Side-chain swaps in a minibinder against a MAGI3-like protein

The binder covered a surface running from the target's lysine-rich N-terminal helix, across neighbouring strands and loops, to a helix near its C-terminus. The target was membrane-associated guanylate kinase, WW and PDZ domain-containing protein 3-like from Notothenioidei, possibly a single domain of it. All structures were computed, and the effect of each swap was inferred from those predictions rather than measured.

Target sequence: MSRTLKKKKHWSGKVVECAVSWGNLGDFGTVVEVLGGAELGQFPYLGQMKLDVLVCHVGKLPYYGDVLLEVNGTPVSGLTNRDTLAVIRHFREPIRLKTVKPA

Starting binder sequence: SREDIERLREALRLLEENRDEMRRRIERIRERYGGDPRFIGIFGRALGFQERQIRRILELAEQGRVDEAFDLFALIAIAFYDSYIERLERLQ

Backbone model:
């Protein structure tokens, strides 16, 4: 197995999905920090989370620093921070998050 | 190693070919969002970011930072090609 294929398989195994809700208590960005973004040359990634507000219905909640890949199947890689939040606001809870733990 | 750099260059050529195909498919997904200019502009900027990250992979490889280059390659493959490919296959 080539090194590129092995590395991709390793990272693919670190991809997780969850479905979360926050009781519609304000914007998602006030409950889960969205950090980074294309304006900083970074993928969007997750920061602090209000664990007392979040409800994880399916899967496991991501950790601080996990890269955000998709919201309800809509890719957000390469978006600015503002645009990432705009995509999230397009949907109603619960929302599905696909993330990957950074190396 | 020289062998690792050559493997990265080959993988990057495949990523560039897939990027062009993904650009064509993103234009068709535009129809599903009803032509909303905000969403179309958002995806256009994402393609630009992807191109910059491909160049960064090459820069890392040329600097001898091969493990970082492979890590970024894997992340790009997951973030853009696997995710988009899975979605587009369901639309066929």
């Amino acid at each position: 197995m080539s090194r590129t294929l092995k590395k991709k398989k390793h990272w693919s195994g670190k991809v997780v999905e969850c479905a979360v809700s926050w009781g519609n208590l304000g914007d998602f960005g006030t409950v889960v920090e969205v950090l980074g973004g294309a304006e900083l040359g970074q993928f969007p990634y997750l920061g602090q989370m209000k664990l007392d507000v979040l409800v994880c219905h399916v899967g496991k909640l991501p950790y601080y620093g996990d890269v955000l890949l998709e919201v309800n199947g809509t890719p957000v890689s390469g978006l600015t921070n503002r645009d990432t939040l705009a995509v999230i606001r397009h949907f109603r809870e619960p929302i599905r998050l696909k993330t990957v733990k950074p190396a | 190693s020289r062998e690792d750099i050559e493997r990265l260059r080959e993988a990057l050529r495949l990523l560039e070919e897939n990027r062009d195909e993904m650009r064509r498919r993103i234009e068709r997904i535009r129809e599903r969002y009803g032509g909303d200019p905000r969403f179309i502009g958002i995806f256009g900027r994402a393609l630009g970011f992807q191109e910059r990250q491909i160049r960064r992979i090459l820069e890392l490889a040329e600097q001898g930072r091969v493990d970082e280059a492979f890590d970024l390659f894997a992340l790009i493959a997951i973030a853009f090609y696997d995710s988009y490919i899975e979605r587009l296959e369901r639309l066929q």

The 92-residue binder met this surface mainly with its second and third helices. Each mutant was compared with the reference, the best design up to that point, which at first was the starting binder.

F49T was predicted to bind much worse. In the binder's second helix, Phe49 had rested against target Ala38, Gly41, Gln42, Phe43 and Gly78, but the mutant could not be placed with confidence. Glycines leave backbone exposed for a flat ring to cover, and a short, branched threonine probably could not span that patch.

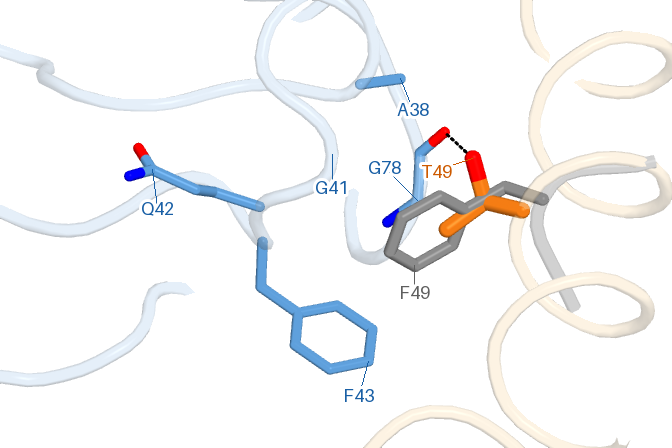
Close-up of F49T, with the old side chain in gray, the new one in orange and target Ala38, Gly41, Gln42, Phe43 and Gly78 in blue. Throughout, dashed lines are the polar contacts of just the one model drawn; the text goes by what most predictions agree on, which may be fewer bonds.

F49S also came out far behind in the prediction, with no reliable binding arrangement. Serine is smaller and more polar still, and presumably left the patch beneath the ring uncovered.

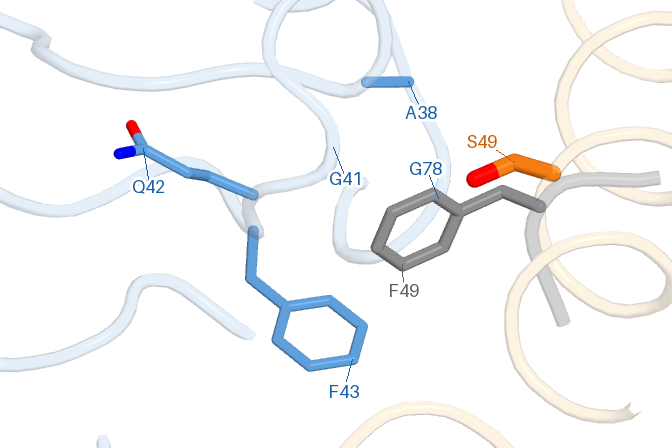
F49S beside target Ala38, Gly41, Gln42, Phe43 and Gly78.

D71M, in the binder's third helix, was a poorer predicted binder. Asp71 had lain against target Lys7 and Trp11, forming a salt bridge with the first and a hydrogen bond with the second. Neutral methionine could replace neither bond, which may explain why the mutant's placement became uncertain.

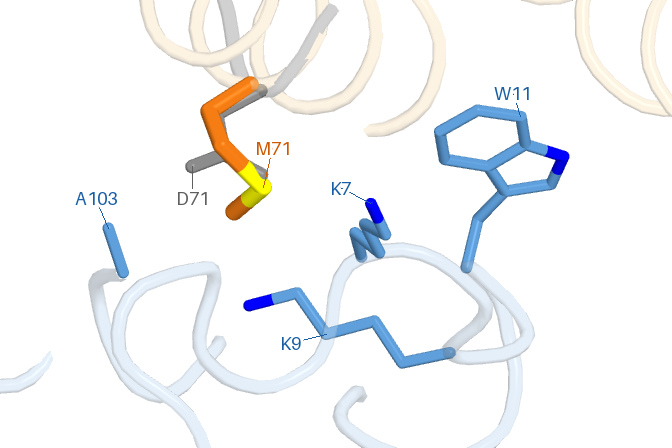
D71M with target Lys7, Lys9, Trp11 and Ala103.

L72F underperformed in silico. Leu72, in the same binder helix, had only grazed target Phe43, yet the mutant had no dependable docking position. So slight a contact did not explain the result, although the larger ring may have crowded its neighbours.

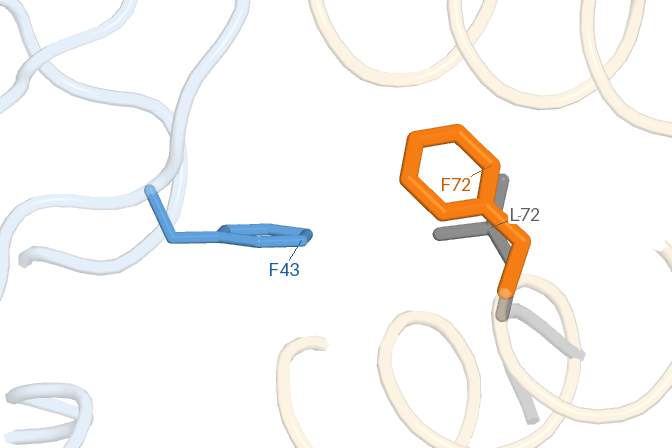
L72F near target Phe43.

L75E was predicted to bind worse. Leu75, on the binder's third helix, had nestled against target Trp11 and Phe43, and with glutamate the model found no clear fit. A carboxylate between two aromatic side chains would probably give up water without gaining a charged partner.

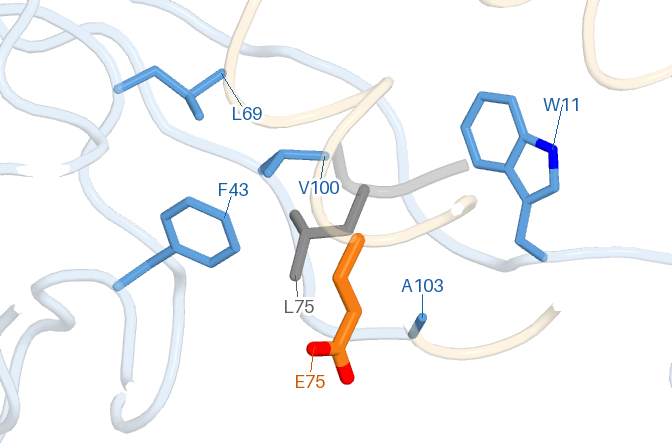
L75E among target Trp11, Phe43, Leu69 and Val100.

F49Y came out behind in the prediction, and its position on the target was unresolved. Tyrosine kept the ring that had covered target Gly41, Phe43 and Gly78, which may be why it cost less than threonine or serine. The decline nevertheless suggested that the patch had no room or partner for an added hydroxyl.

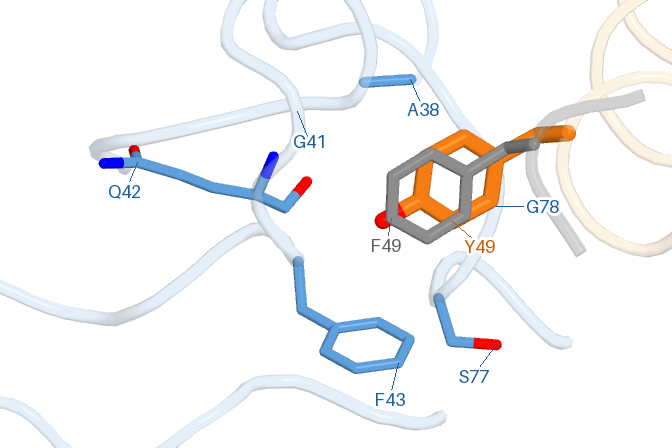
F49Y with target Ala38, Gly41, Gln42, Phe43, Ser77 and Gly78.

L75V was a much poorer predicted binder and gave no trustworthy complex. Valine is nonpolar but shorter than leucine and less suited to a helix, so it may have fallen short of target Trp11 and Phe43. Together with the glutamate result, this suggested that both reach and hydrophobicity mattered.

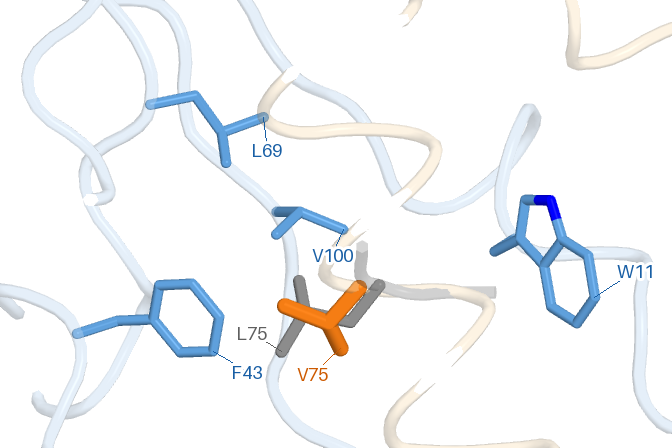
L75V among target Trp11, Phe43, Leu69 and Val100.

F70M performed about the same in silico, and the reference was kept. In the binder's third helix, Phe70 had touched target Arg3, Thr4 and Lys7, whereas methionine reached only Lys7. Binder Asp71 also stopped leaning on that lysine. A flexible nonpolar chain apparently sufficed beside the lysine's hydrocarbon stem.

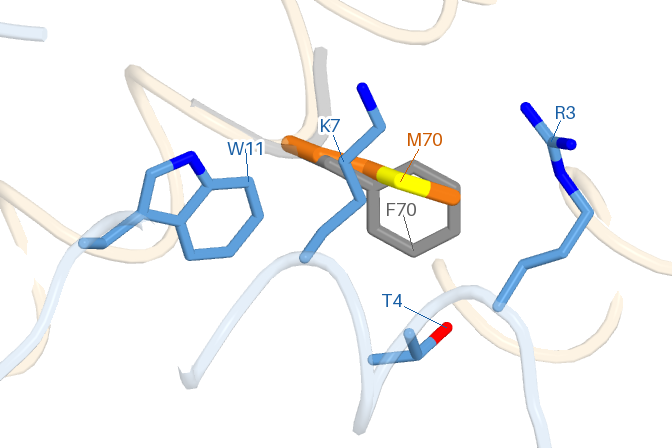
F70M with target Arg3, Thr4, Lys7 and Trp11.

With F49R, predicted binding was much worse and no convincing placement emerged. Arginine has length, but it offered a flexible, charged chain to the uncharged target patch that the ring had covered. Size alone therefore seemed insufficient at this position.

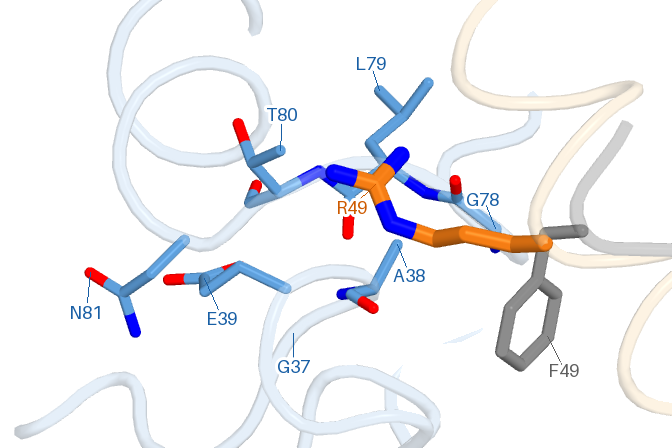
F49R laid onto the earlier design's pose, with target residues including Ala38, Glu39, Gly78 and Leu79.

S83K left predicted binding essentially unchanged and was not adopted. Ser83, in the binder's third helix, had hydrogen-bonded to target Glu70, while lysine held no steady contact despite carrying the opposite charge to that glutamate. Binder Asp4 and Asp67 lost their salt bridges to target Arg3, and binder Asp71 gained contact with target Ala103. These contacts did not explain the even result.

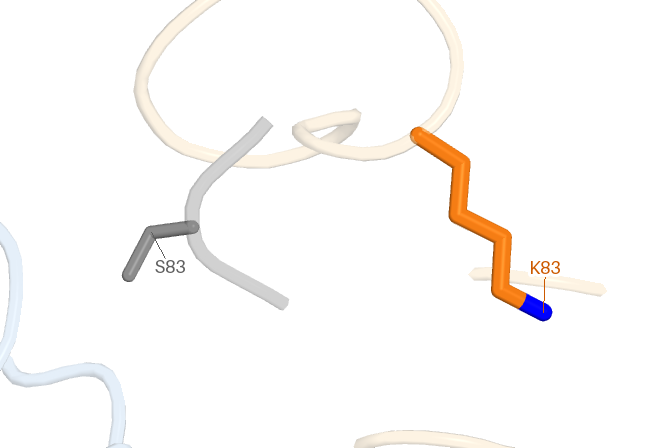
S83K, with the old binder laid onto the new pose and no target residue close enough to draw.

R38W was predicted to bind much better and became the reference. Arg38, in the loop before the binder's second helix, had made no lasting contact with the target. Tryptophan lay against Val87 and His90 in the target's helix near the C-terminus. Its broad indole ring probably extended the interface by covering surface that the arginine had left unused.

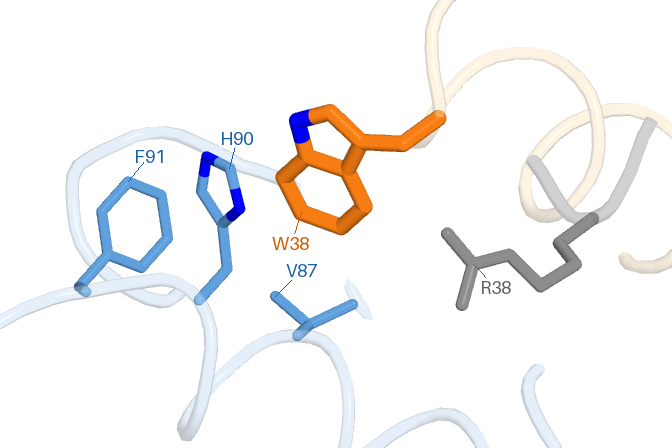
R38W with target Val87, His90 and Phe91, the old binder laid onto the new pose.

S83T underperformed the new reference in silico. Threonine still touched target Glu70 and also reached Pro75, but the serine's hydrogen bond was gone. Binder Tyr84 lost its contact and hydrogen bond with target Ser77, binder Phe80 moved from Ser77 to Gly78, and binder Ala79 gained a backbone hydrogen bond to Ser77. The added methyl group may have nudged the helix out of its fit with this loop.

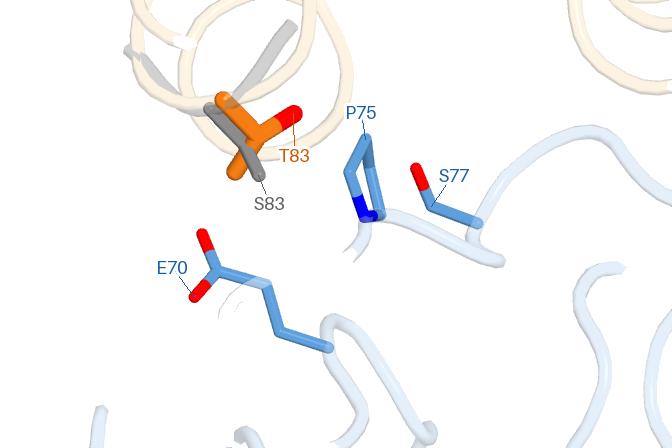
S83T with target Glu70, Pro75 and Ser77.

S83A likewise came out behind in the prediction. Without a hydroxyl, alanine made no stable contact with target Glu70, and binder Ala11 parted from target Thr4. The missing hydrogen bond may have contributed, but lysine had lost it without penalty in the earlier reference, so it could not be called essential.

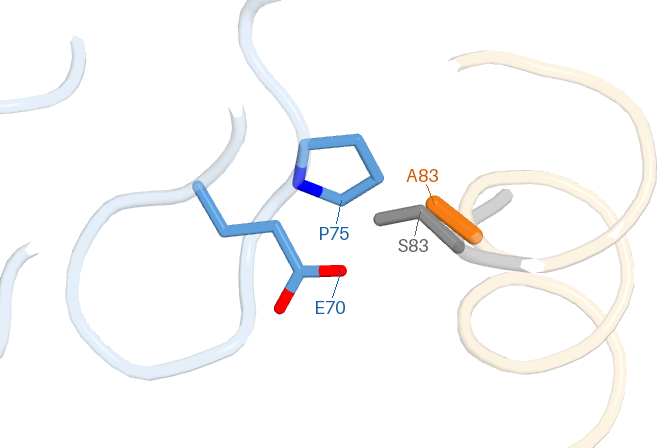
S83A near target Glu70 and Pro75.

A74E was a poorer predicted binder. Ala74, in the binder's third helix, had sat against target Lys7, Lys8 and Trp11. Glutamate kept Trp11 and formed a salt bridge with Lys14, but the binder shifted, its first helix losing target Arg3 and Thr4 while its Ile78 reached target Leu69. The new ion pair apparently did not repay the loss of the close approach that alanine allowed.

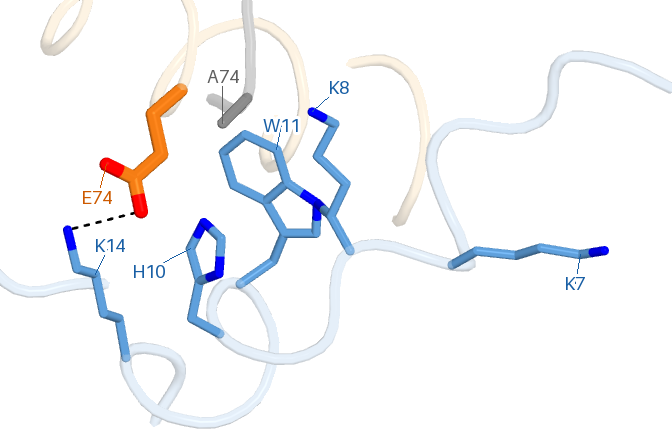
A74E with target Lys7, Lys8, His10, Trp11 and Lys14.

A74I, too, was predicted to bind worse. Isoleucine retained only Trp11 of the alanine's target partners, and binder Asp4 and Ala11 again lost target Arg3 and Thr4. Since a charged and a nonpolar replacement both caused these losses, bulk was the likely problem.

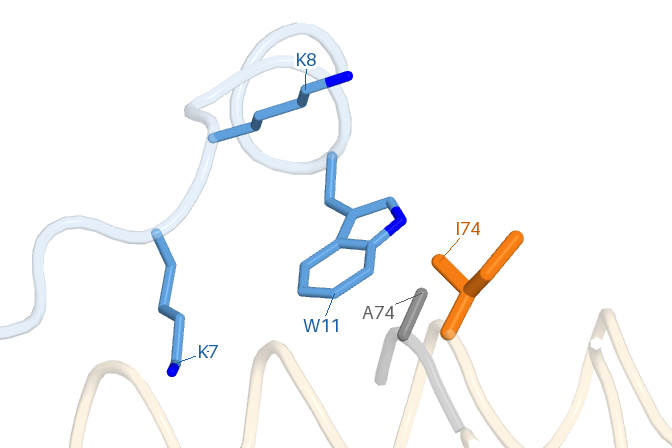
A74I with target Lys7, Lys8 and Trp11.

R52E fell far behind in the prediction. Arg52, in the binder's second helix, had merely brushed target Ala38, and glutamate made no persistent contact. Further away, binder Trp38 lost target His90, and binder Asp4 and Ala11 lost their contact with target Arg3 and Thr4. The small local change did not account for so large a drop, though charge reversal near target Glu39 may have played a part.

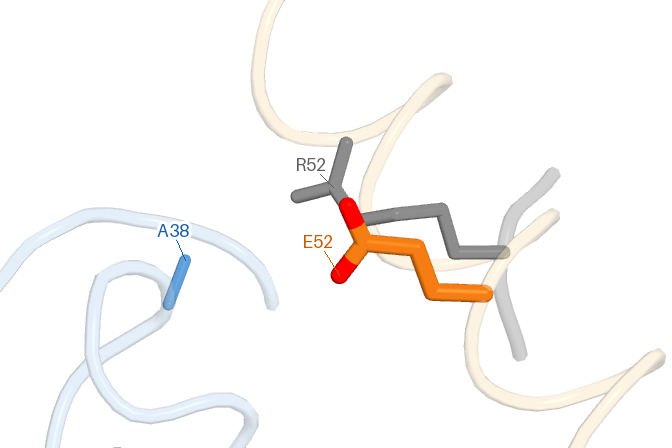
R52E near target Ala38.

D71Q underperformed in silico. Glutamine gave up the aspartate's bonds to target Lys7 and Trp11 and touched Ala103 instead. The binder's first helix lost target Arg3 and Thr4, and new contacts with target Leu5, Leu69 and Pro75 evidently did not compensate. As with methionine, the result pointed to a need for a short, negatively charged side chain, since polarity alone was not enough.

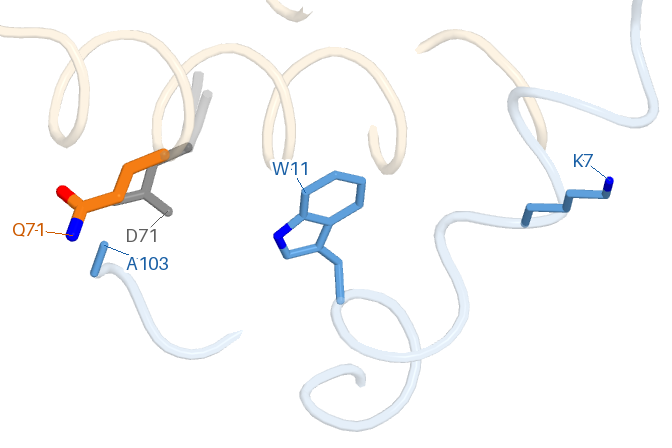
D71Q with target Lys7, Trp11 and Ala103.

R87E came out far ahead in the prediction and became the reference. Near the end of the binder's third helix, both arginine and glutamate lay against target Pro75, and no new salt bridge appeared. The changes were elsewhere: binder Phe39 gained contact with target Thr74, Val87 and His90, while binder Trp38 lost target Val87, Ala11 lost target Thr4 and Ile76 lost target Phe43. The swap may have let the aromatic loop settle more closely, but its own contact did not explain the gain.

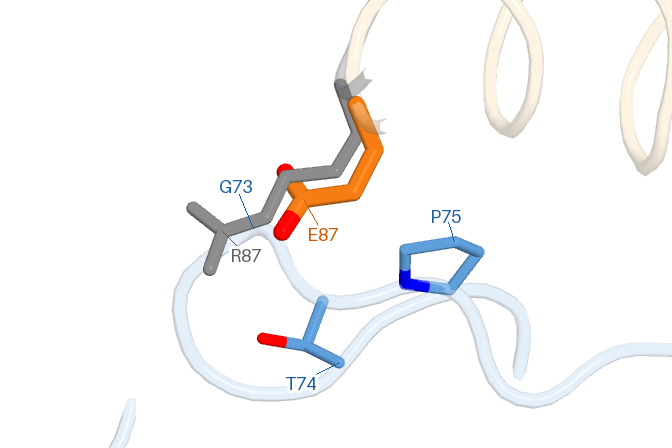
R87E with target Gly73, Thr74 and Pro75.

The best design overall was R38W+R87E, a much better predicted binder than the starting sequence, with a confidently modelled interface. Its Trp38 lay against target His90 and Phe91.

Final binder sequence: SREDIERLREALRLLEENRDEMRRRIERIRERYGGDPWFIGIFGRALGFQERQIRRILELAEQGRVDEAFDLFALIAIAFYDSYIEELERLQ

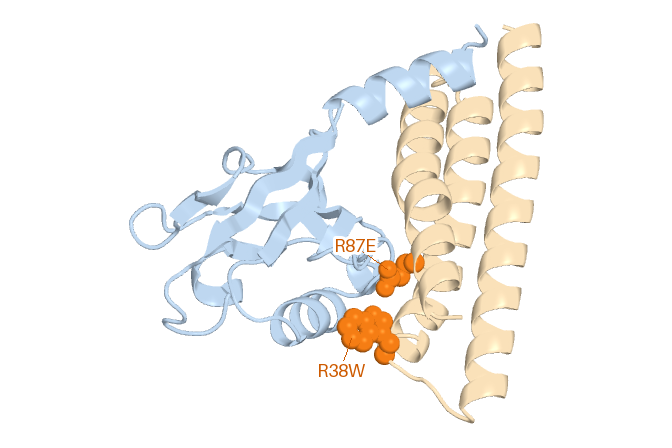
The whole final complex, with the target in pale blue, the binder in pale orange and the side chains that differ from the start as orange spheres.

The predictions favored a binder that held three parts of this target. Over target Gly41, Phe43 and Gly78, they favored phenylalanine at binder position 49, and small, charged or hydroxyl-bearing replacements all fared worse. Around target Lys7 and Trp11, they favored aspartate at 71 for its salt bridge and hydrogen bond, a small alanine at 74, and leucine at 75 to reach both Trp11 and Phe43. Beside target His90 and Phe91, they favored a large aromatic side chain at 38, next to binder Phe39.

Toward the edges, the predictions preferred glutamate to arginine at binder position 87, and retained arginine at 52 and leucine at 72 despite their slight contacts. Serine at 83 did better than threonine or alanine, while lysine there and methionine at 70 were tolerated without gain. The changes to avoid, on these predictions, were removing the ring at 49, neutralizing 71, enlarging 72 or 74, shortening or charging 75, and reversing the charge at 52.